Changing a nanobody against 7,8-dihydroneopterin aldolase

The target is bacterial 7,8-dihydroneopterin aldolase: MTKIRINNAKFYSYHGVLDYEKEFGNEFEVDIEMECDLTGLSLSDDLHKTVNYLDVYNSVRTVFNENKYHLIETVNYLICKMILDKFPLVNSVEVRIRKPNAPLGIIDSVEIIHKSVRSV

The starting nanobody, numbered sequentially rather than by an antibody scheme: QVQLQQSGGGLVQAGGSLRLSCAASGRTSSILRMGWFRQAPGKEREFVGGINWRRGRITYADSVRGRFTISRDDAKATVYLQMNSLKPEDTAVYYCATVFYVYTGGYYKPKIIWGQGTQVTVSS

Predicted structure:
């Protein structure tokens, strides 16, 4: 299995339960790690036999920014589901979403981590 | 418990510059974030840029990155928006906003307040 990572992608969005989160927003930080079967690529150098990480990034941005959700857990689940649905060479995906401006005293961020594995 | 006073704004020709100020008063030690938003006629209010007060992290909207600069004066609890290379599409009412906490009964409760708005008009 080959791992492909997109590290610290940043999206400004308005996810959250609290009124101030919906009004002010946050710059969310997103890590994406995919385990991919790229055995065919290593033998062929064929772009169609790999996972195009530009396409992954753009698809994630769309899911993250087209709707507003109360919970970043929901956003994370939807991103993981979309990646498995659209990128058949991905066998598992782990997504980390950080909300850096949580009102929890002196912390750097709250991070939600979700991993999805292909059932078939 | 926190009040905002905006200043600056006005009419400028395309390519020009303006500086907006937003001064917070009252319980300014409770400030968590300050930022700038704008609303053009018939459009929704959009984020322009903001600062996490404690961390100093500054974020800009893509539409203004490289043209607008946020700075602050901690002693005056004031945030500034330096707007350079202004374009007609920057014409809007600009709002300052702050997020601050209230601690009551063992809970932090974040609140947001908005400044009164100031008109920025960029003529072609």
């Amino acid at each position: 299995m080959t791992k492909i990572r997109i590290n610290n992608a940043k999206f400004y969005s308005y996810h959250g339960v609290l009124d101030y989160e919906k009004e002010f927003g946050n710059e969310f930080e997103v890590d994406i790690e995919m385990e991919c079967d790229l055995t065919g690529l290593s033998l062929s150098d064929d772009l169609h036999k790999t996972v195009n990480y530009l396409d992954v990034y753009n698809s994630v941005r769309t899911v993250f920014n087209e709707n507003k959700y109360h919970l970043i857990e929901t956003v994370n689940y939807l991103i993981c589901k979309m990646i498995l649905d659209k990128f058949p060479l991905v066998n598992s995906v782990e997504v980390r979403i950080r909300k850096p401006n949580a009102p929890l005293g002196i912390i750097d961020s709250v991070e939600i981590i979700h991993k999805s594995v292909r059932s078939v | 418990q926190v009040q905002l006073q905006q200043s600056g704004g006005g009419l400028v020709q395309a390519g020009g510059s303006l500086r907006l100020s937003c001064a917070a008063s009252g319980r300014t030690s409770s400030i968590l974030r300050m930022g700038w938003f704008r609303q053009a006629p018939g459009k929704e209010r959009e984020f322009v840029g903001g600062i996490n007060w404690r961390r100093g992290r500054i974020t800009y909207a893509d539409s203004v990155r490289g043209r607008f600069t946020i700075s602050r004066d901690d002693a005056k609890a004031t945030v500034y928006l330096q707007m350079n290379s202004l374009k007609p599409e920057d014409t809007a009412v600009y709002y300052c906003a702050t997020v601050f906490y209230v601690y009551t009964g063992g809970y932090y409760k974040p609140k947001i307040i908005w400044g009164q708005g100031t008109q920025v008009t960029v003529s072609s």

Every structure and outcome here is a computer prediction, and none has been measured.

What does L32->F + R33->L + R55->Y do to the starting binder? In CDR1, L32 has no stable partner, while R33 lies against target F24 and N101 and hydrogen-bonds to target N26 and the G25 backbone. In CDR2, R55 forms a salt bridge with target D108. The modelled interface improves, and this becomes the working design. F32 now meets target Y20, N101 and P103, and L33 sits against target Y20, F24 and N101. Y55 rests on target I106 and D108, hydrogen-bonding to the latter. Broader nonpolar packing probably outweighs the lost polar bonds, though no single change can take the credit.

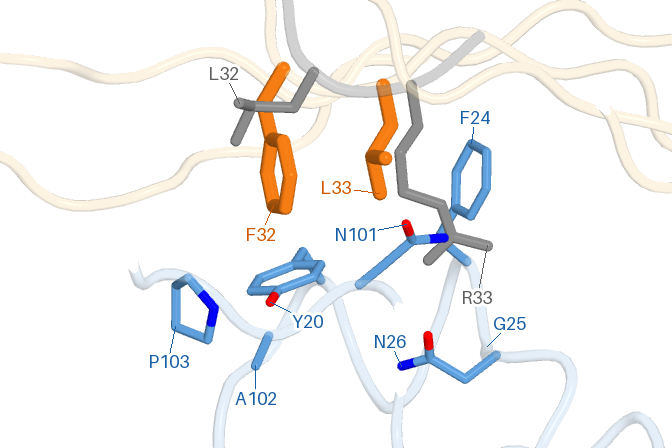
R33->L and L32->F near target Y20, F24, N101 and P103, with old side chains gray, new ones orange and target residues blue. The close-ups each come from a single predicted structure, whose polar contacts are dashed; the discussion ignores those that don't recur across predictions.

How does L33->N fare, putting a small amide where leucine touches target Y20, F24 and N101? It is predicted to impair binding severely. N33 keeps only target F24, and the neighboring binder F32 loses target N101. Asparagine is close to leucine in size, so its polarity is the likely problem beside two aromatic rings.

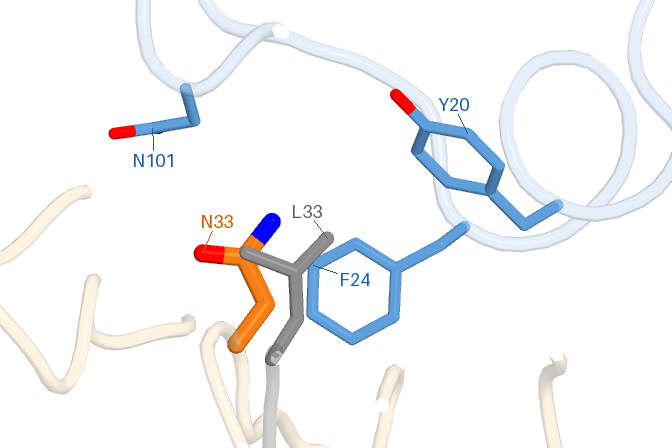
L33->N beside target Y20, F24 and N101.

What about Y101->W in the binder's CDR3, where tyrosine only grazes target P103 and L104? The change is favored by the calculation and joins the working design. W101 settles against target P103, and binder P110 gains contact with target L18. Aromatic faces often pair well with proline, and the larger indole may cover a ring that tyrosine hardly reaches.

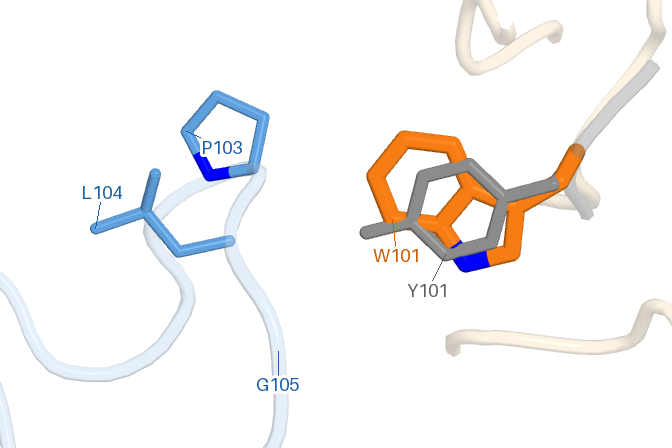
Y101->W beside target P103, L104 and G105.

What happens with T59->R, at a CDR2 threonine that leans on target E27? The modelled interface deteriorates sharply. The binder can no longer be placed reliably, so there are no new contacts to interpret. Arginine near glutamate sounds attractive, but this spot may lack room for a long side chain.

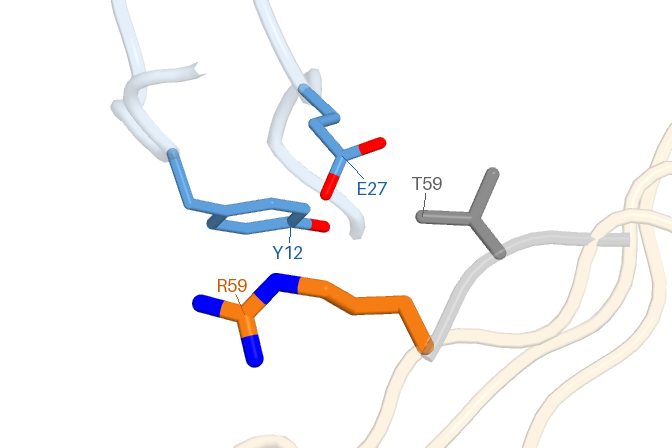
T59->R near target Y12 and E27.

How does the binder respond to F32->Y + L33->Q + N52->W? Its F32 touches target Y20 and N101, its L33 touches both of those and target F24, and its N52 in CDR2 hydrogen-bonds to target N101. This design is strongly disfavored by the calculation. No dependable binding arrangement emerges. Added polarity in CDR1 or bulk at position 52 could be responsible, but their effects cannot be separated.

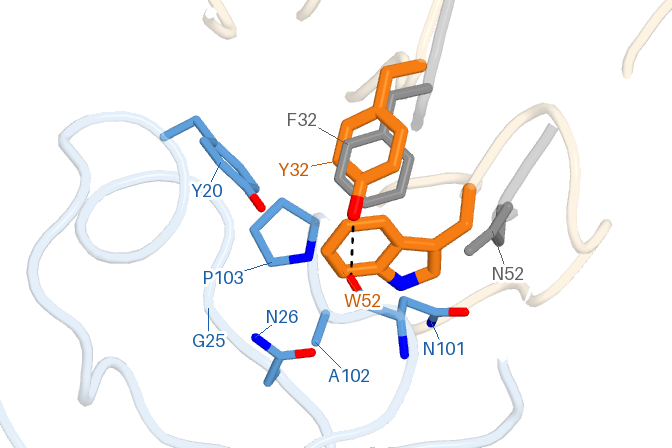
F32->Y and N52->W near target Y20, N26, N101 and P103.

What follows from W101->K, which swaps the binder's ring on target P103 for a flexible, charged chain? It is expected to reduce affinity. K101 hydrogen-bonds to the backbone of target L104, but the proline packing goes, as does the contact between binder P110 and target L18. The new bond seems a poor trade for a broad aromatic face.

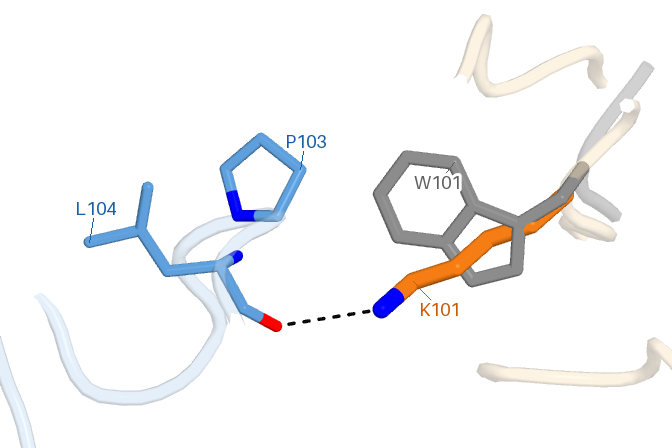
W101->K beside target P103 and L104.

Where does F32->I + L33->H + R57->H lead? The two CDR1 residues together cover target Y20, F24 and N101. In CDR2, R57 forms salt bridges with target E27 and E29 and touches target P100, though it also lies near the target's positive K10. The combination is predicted to be very harmful. H33 retains target F24 and N101, but neither I32 nor H57 holds a lasting contact. Withdrawing CDR1 from target Y20 and giving up the salt bridges plausibly both contribute.

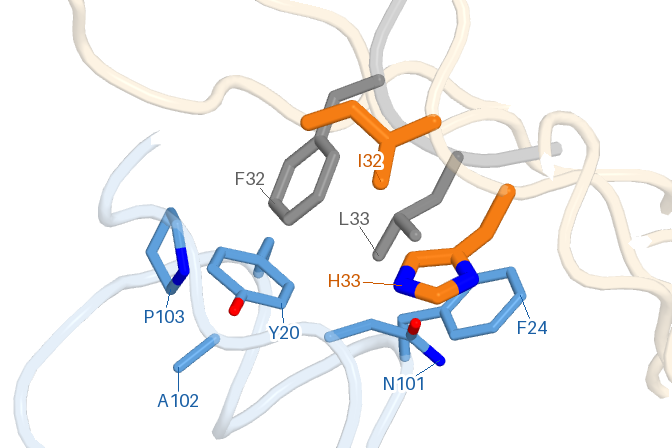
L33->H and F32->I near target Y20, F24, N101 and P103.

What does L33->W do, enlarging the binder side chain that sits among target Y20, F24 and N101? The modelled interface deteriorates badly. With no trustworthy placement of the binder, the reason is a guess, but tryptophan may be too large for the space leucine fills.

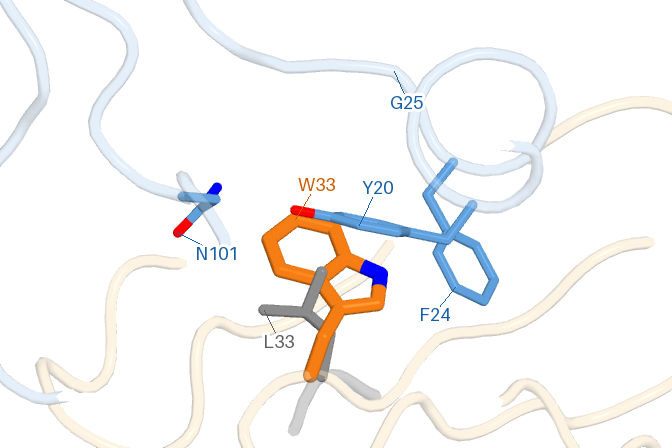
L33->W among target Y20, F24, G25 and N101.

How about G35->K + R54->Q + Y55->K? G35 in CDR1 just brushes target F24. In CDR2, R54 rests on target I106, while Y55 touches target I106 and hydrogen-bonds to target D108. The design is disfavored by the calculation. That is despite K35 touching target F24, hydrogen-bonding to target Y12 and forming a salt bridge with target E27, and K55 bonding to the target backbone at P100, I107 and D108. Q54 scarcely reaches target I106, and binder F32 and L33 both lose target Y20. The polar gains apparently fail to repay the lost packing.

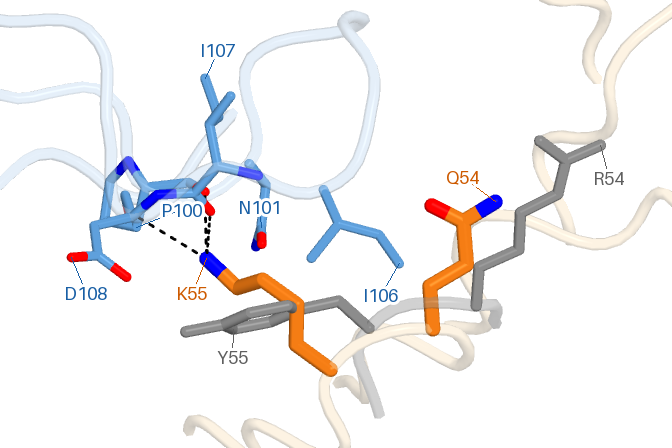
Y55->K and R54->Q near target P100, I106, I107 and D108.

What is the effect of I112->L, which moves a methyl branch on the CDR3 residue touching target Y20, E23 and F24? It is expected to reduce affinity greatly. L112 keeps those partners and adds target D19, so its own contacts do not explain the result. Elsewhere, binder T59 and R65 lose target E27, and binder W114 loses its hydrogen bond to target E23, which now pairs with binder R45. The altered branching may nudge the whole nanobody into a less favorable position.

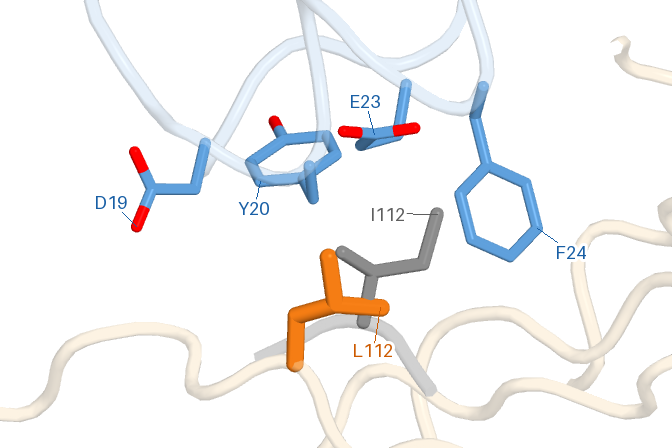
I112->L beside target D19, Y20, E23 and F24.

And the same change within Y55->R + W101->D + I112->L? In the working design, Y55 meets target I106 and D108, W101 covers target P103, and I112 touches target Y20, E23 and F24. Together they are predicted to impair binding substantially. R55 keeps target I106 and forms a salt bridge with target D108, and L112 retains isoleucine's partners, but D101 finds no steady hold. Uncovering the proline probably hurts, although the leucine change carries a large penalty even alone.

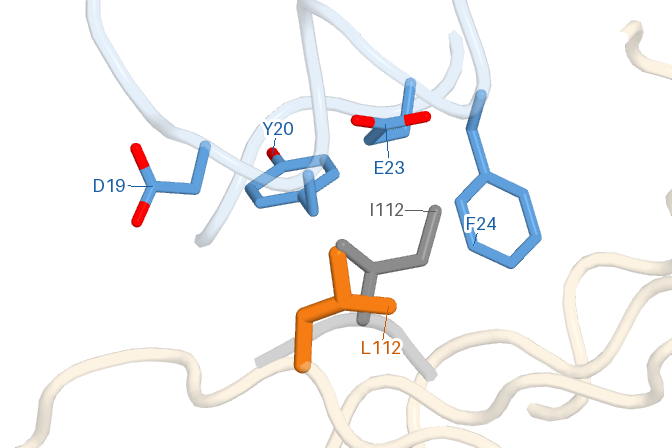
I112->L from the combined design, with target D19, Y20, E23 and F24.

What comes of R57->W, replacing the binder arginine that pairs with target E27 and E29 and touches target P100? The change is heavily disfavored by the calculation. W57 lies against target P100 and D108, but the salt bridges vanish and binder Y55 loses its packing against target I106 and D108. This acidic stretch of target strand seems to call for a positive charge, which a large ring cannot supply.

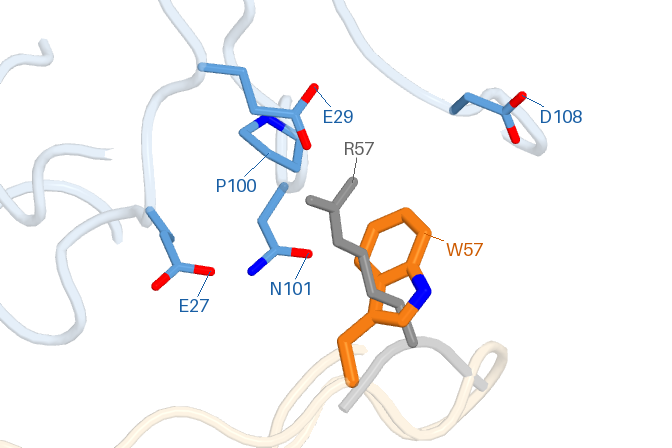
R57->W near target E27, E29, P100 and D108.

How does V99->F play out, at a CDR3 valine tucked against target Y20 and F24? It is predicted to be highly harmful. The prediction settles on no reliable complex. Valine may already fill the available space, leaving none for another ring.

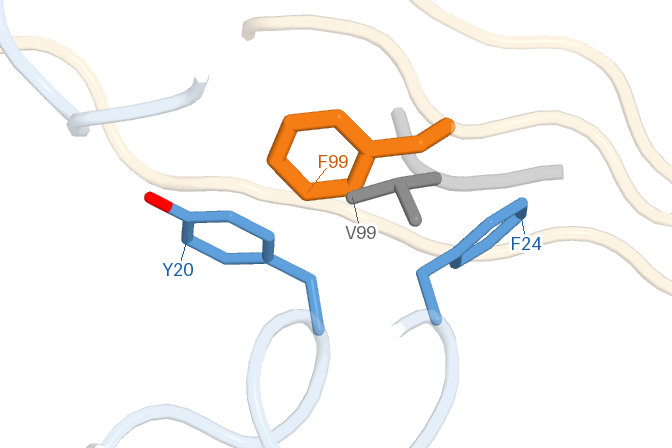
V99->F beside target Y20 and F24.

What if L33->I puts an isomer in place of the binder leucine touching target Y20, F24 and N101? The modelled interface deteriorates, though less than with asparagine or tryptophan. I33 keeps the same partners, while binder Y55 loses target I106. The local contacts offer no clear explanation, but branching closer to the backbone may fit less comfortably.

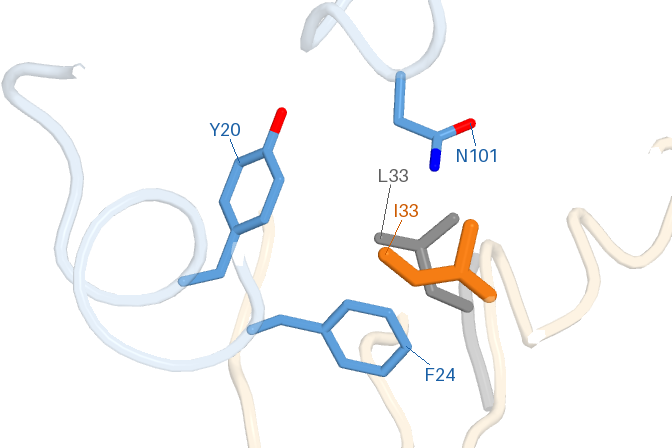
L33->I beside target Y20, F24 and N101.

What does R57->M + P110->F + I112->W bring? Binder R57 pairs with target E27 and E29, binder P110 touches target L18 and Y20, and binder I112 meets target Y20, E23 and F24. The design is expected to reduce affinity considerably. The nanobody docks differently, with M57 on target Y12, F110 on target L18 and Y20, and W112 on target Y20 and F24 and hydrogen-bonded to target D19. Lost charge pairing and extra CDR3 bulk could each drive the shift.

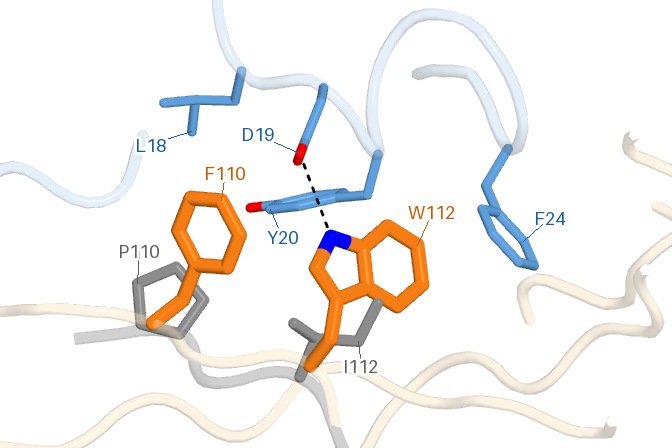
I112->W and P110->F near target L18, D19, Y20 and F24, with the old binder overlaid on the new pose.

What happens when G35->W adds a large ring where the binder's glycine only skims target F24? The change is predicted to impair binding severely. W35 reaches target Y20 and F24, but binder F32 and L33 both lose target Y20, and F32 also leaves target N101. As in the design with lysine here, a large side chain appears to displace existing CDR1 packing.

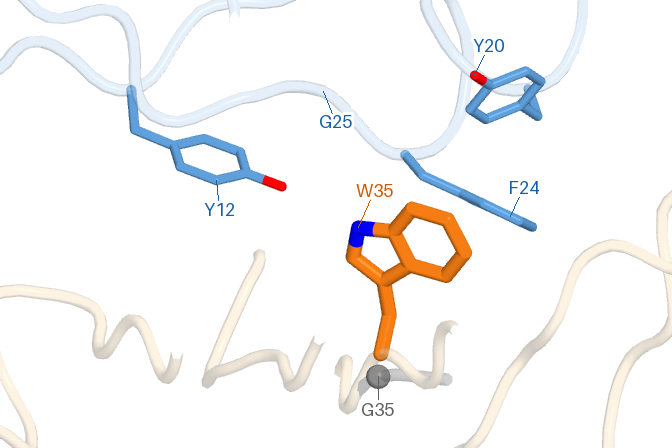
G35->W near target Y12, Y20, F24 and G25.

The best design overall carries L32->F + R33->L + R55->Y + Y101->W. It is strongly favored over the start by the calculation, although confidence in its predicted interface is only moderate.

Its sequence is: QVQLQQSGGGLVQAGGSLRLSCAASGRTSSIFLMGWFRQAPGKEREFVGGINWRYGRITYADSVRGRFTISRDDAKATVYLQMNSLKPEDTAVYYCATVFWVYTGGYYKPKIIWGQGTQVTVSS

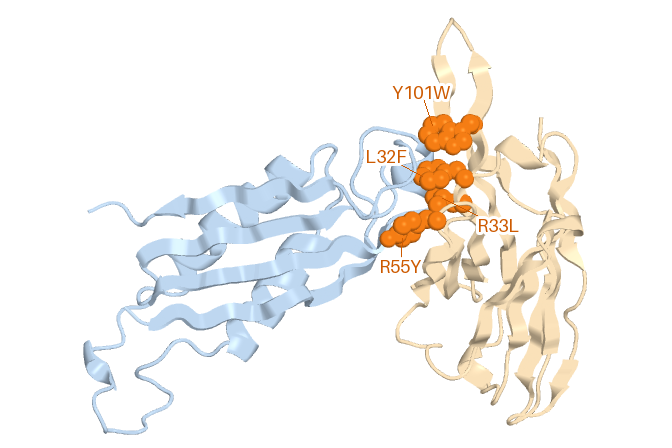
The whole final complex, with the target pale blue, the binder pale orange and the side chains that differ from the start as orange spheres.

The predictions favor a binder that fits nonpolar side chains closely around target Y20 and F24. Binder F32, L33, V99, P110 and I112 supply much of that surface, supported by F37 and A97. Shape appears to matter as well as hydrophobicity: leucine is preferred at 33 and isoleucine at 112, and each loses ground when replaced by the other. Along the target's loop, the favored design places aromatic rings, with binder W101 on target P103 and binder Y55 on target I106 and D108, though only the tryptophan's benefit is isolated.

Around that packing, the predictions favor keeping the polar partners, especially a positive R57 in the binder facing target E27 and E29. The best design also has binder T59 and R65 at target E27, binder N52 bonded to target N101, and binder W114 bonded to target E23. The calculation disfavors polar residues at binder position 33, charged replacements for W101, and extra bulk at 33, 35, 59 or 99. New hydrogen bonds and salt bridges are not predicted to pay here when they come at the cost of existing packing.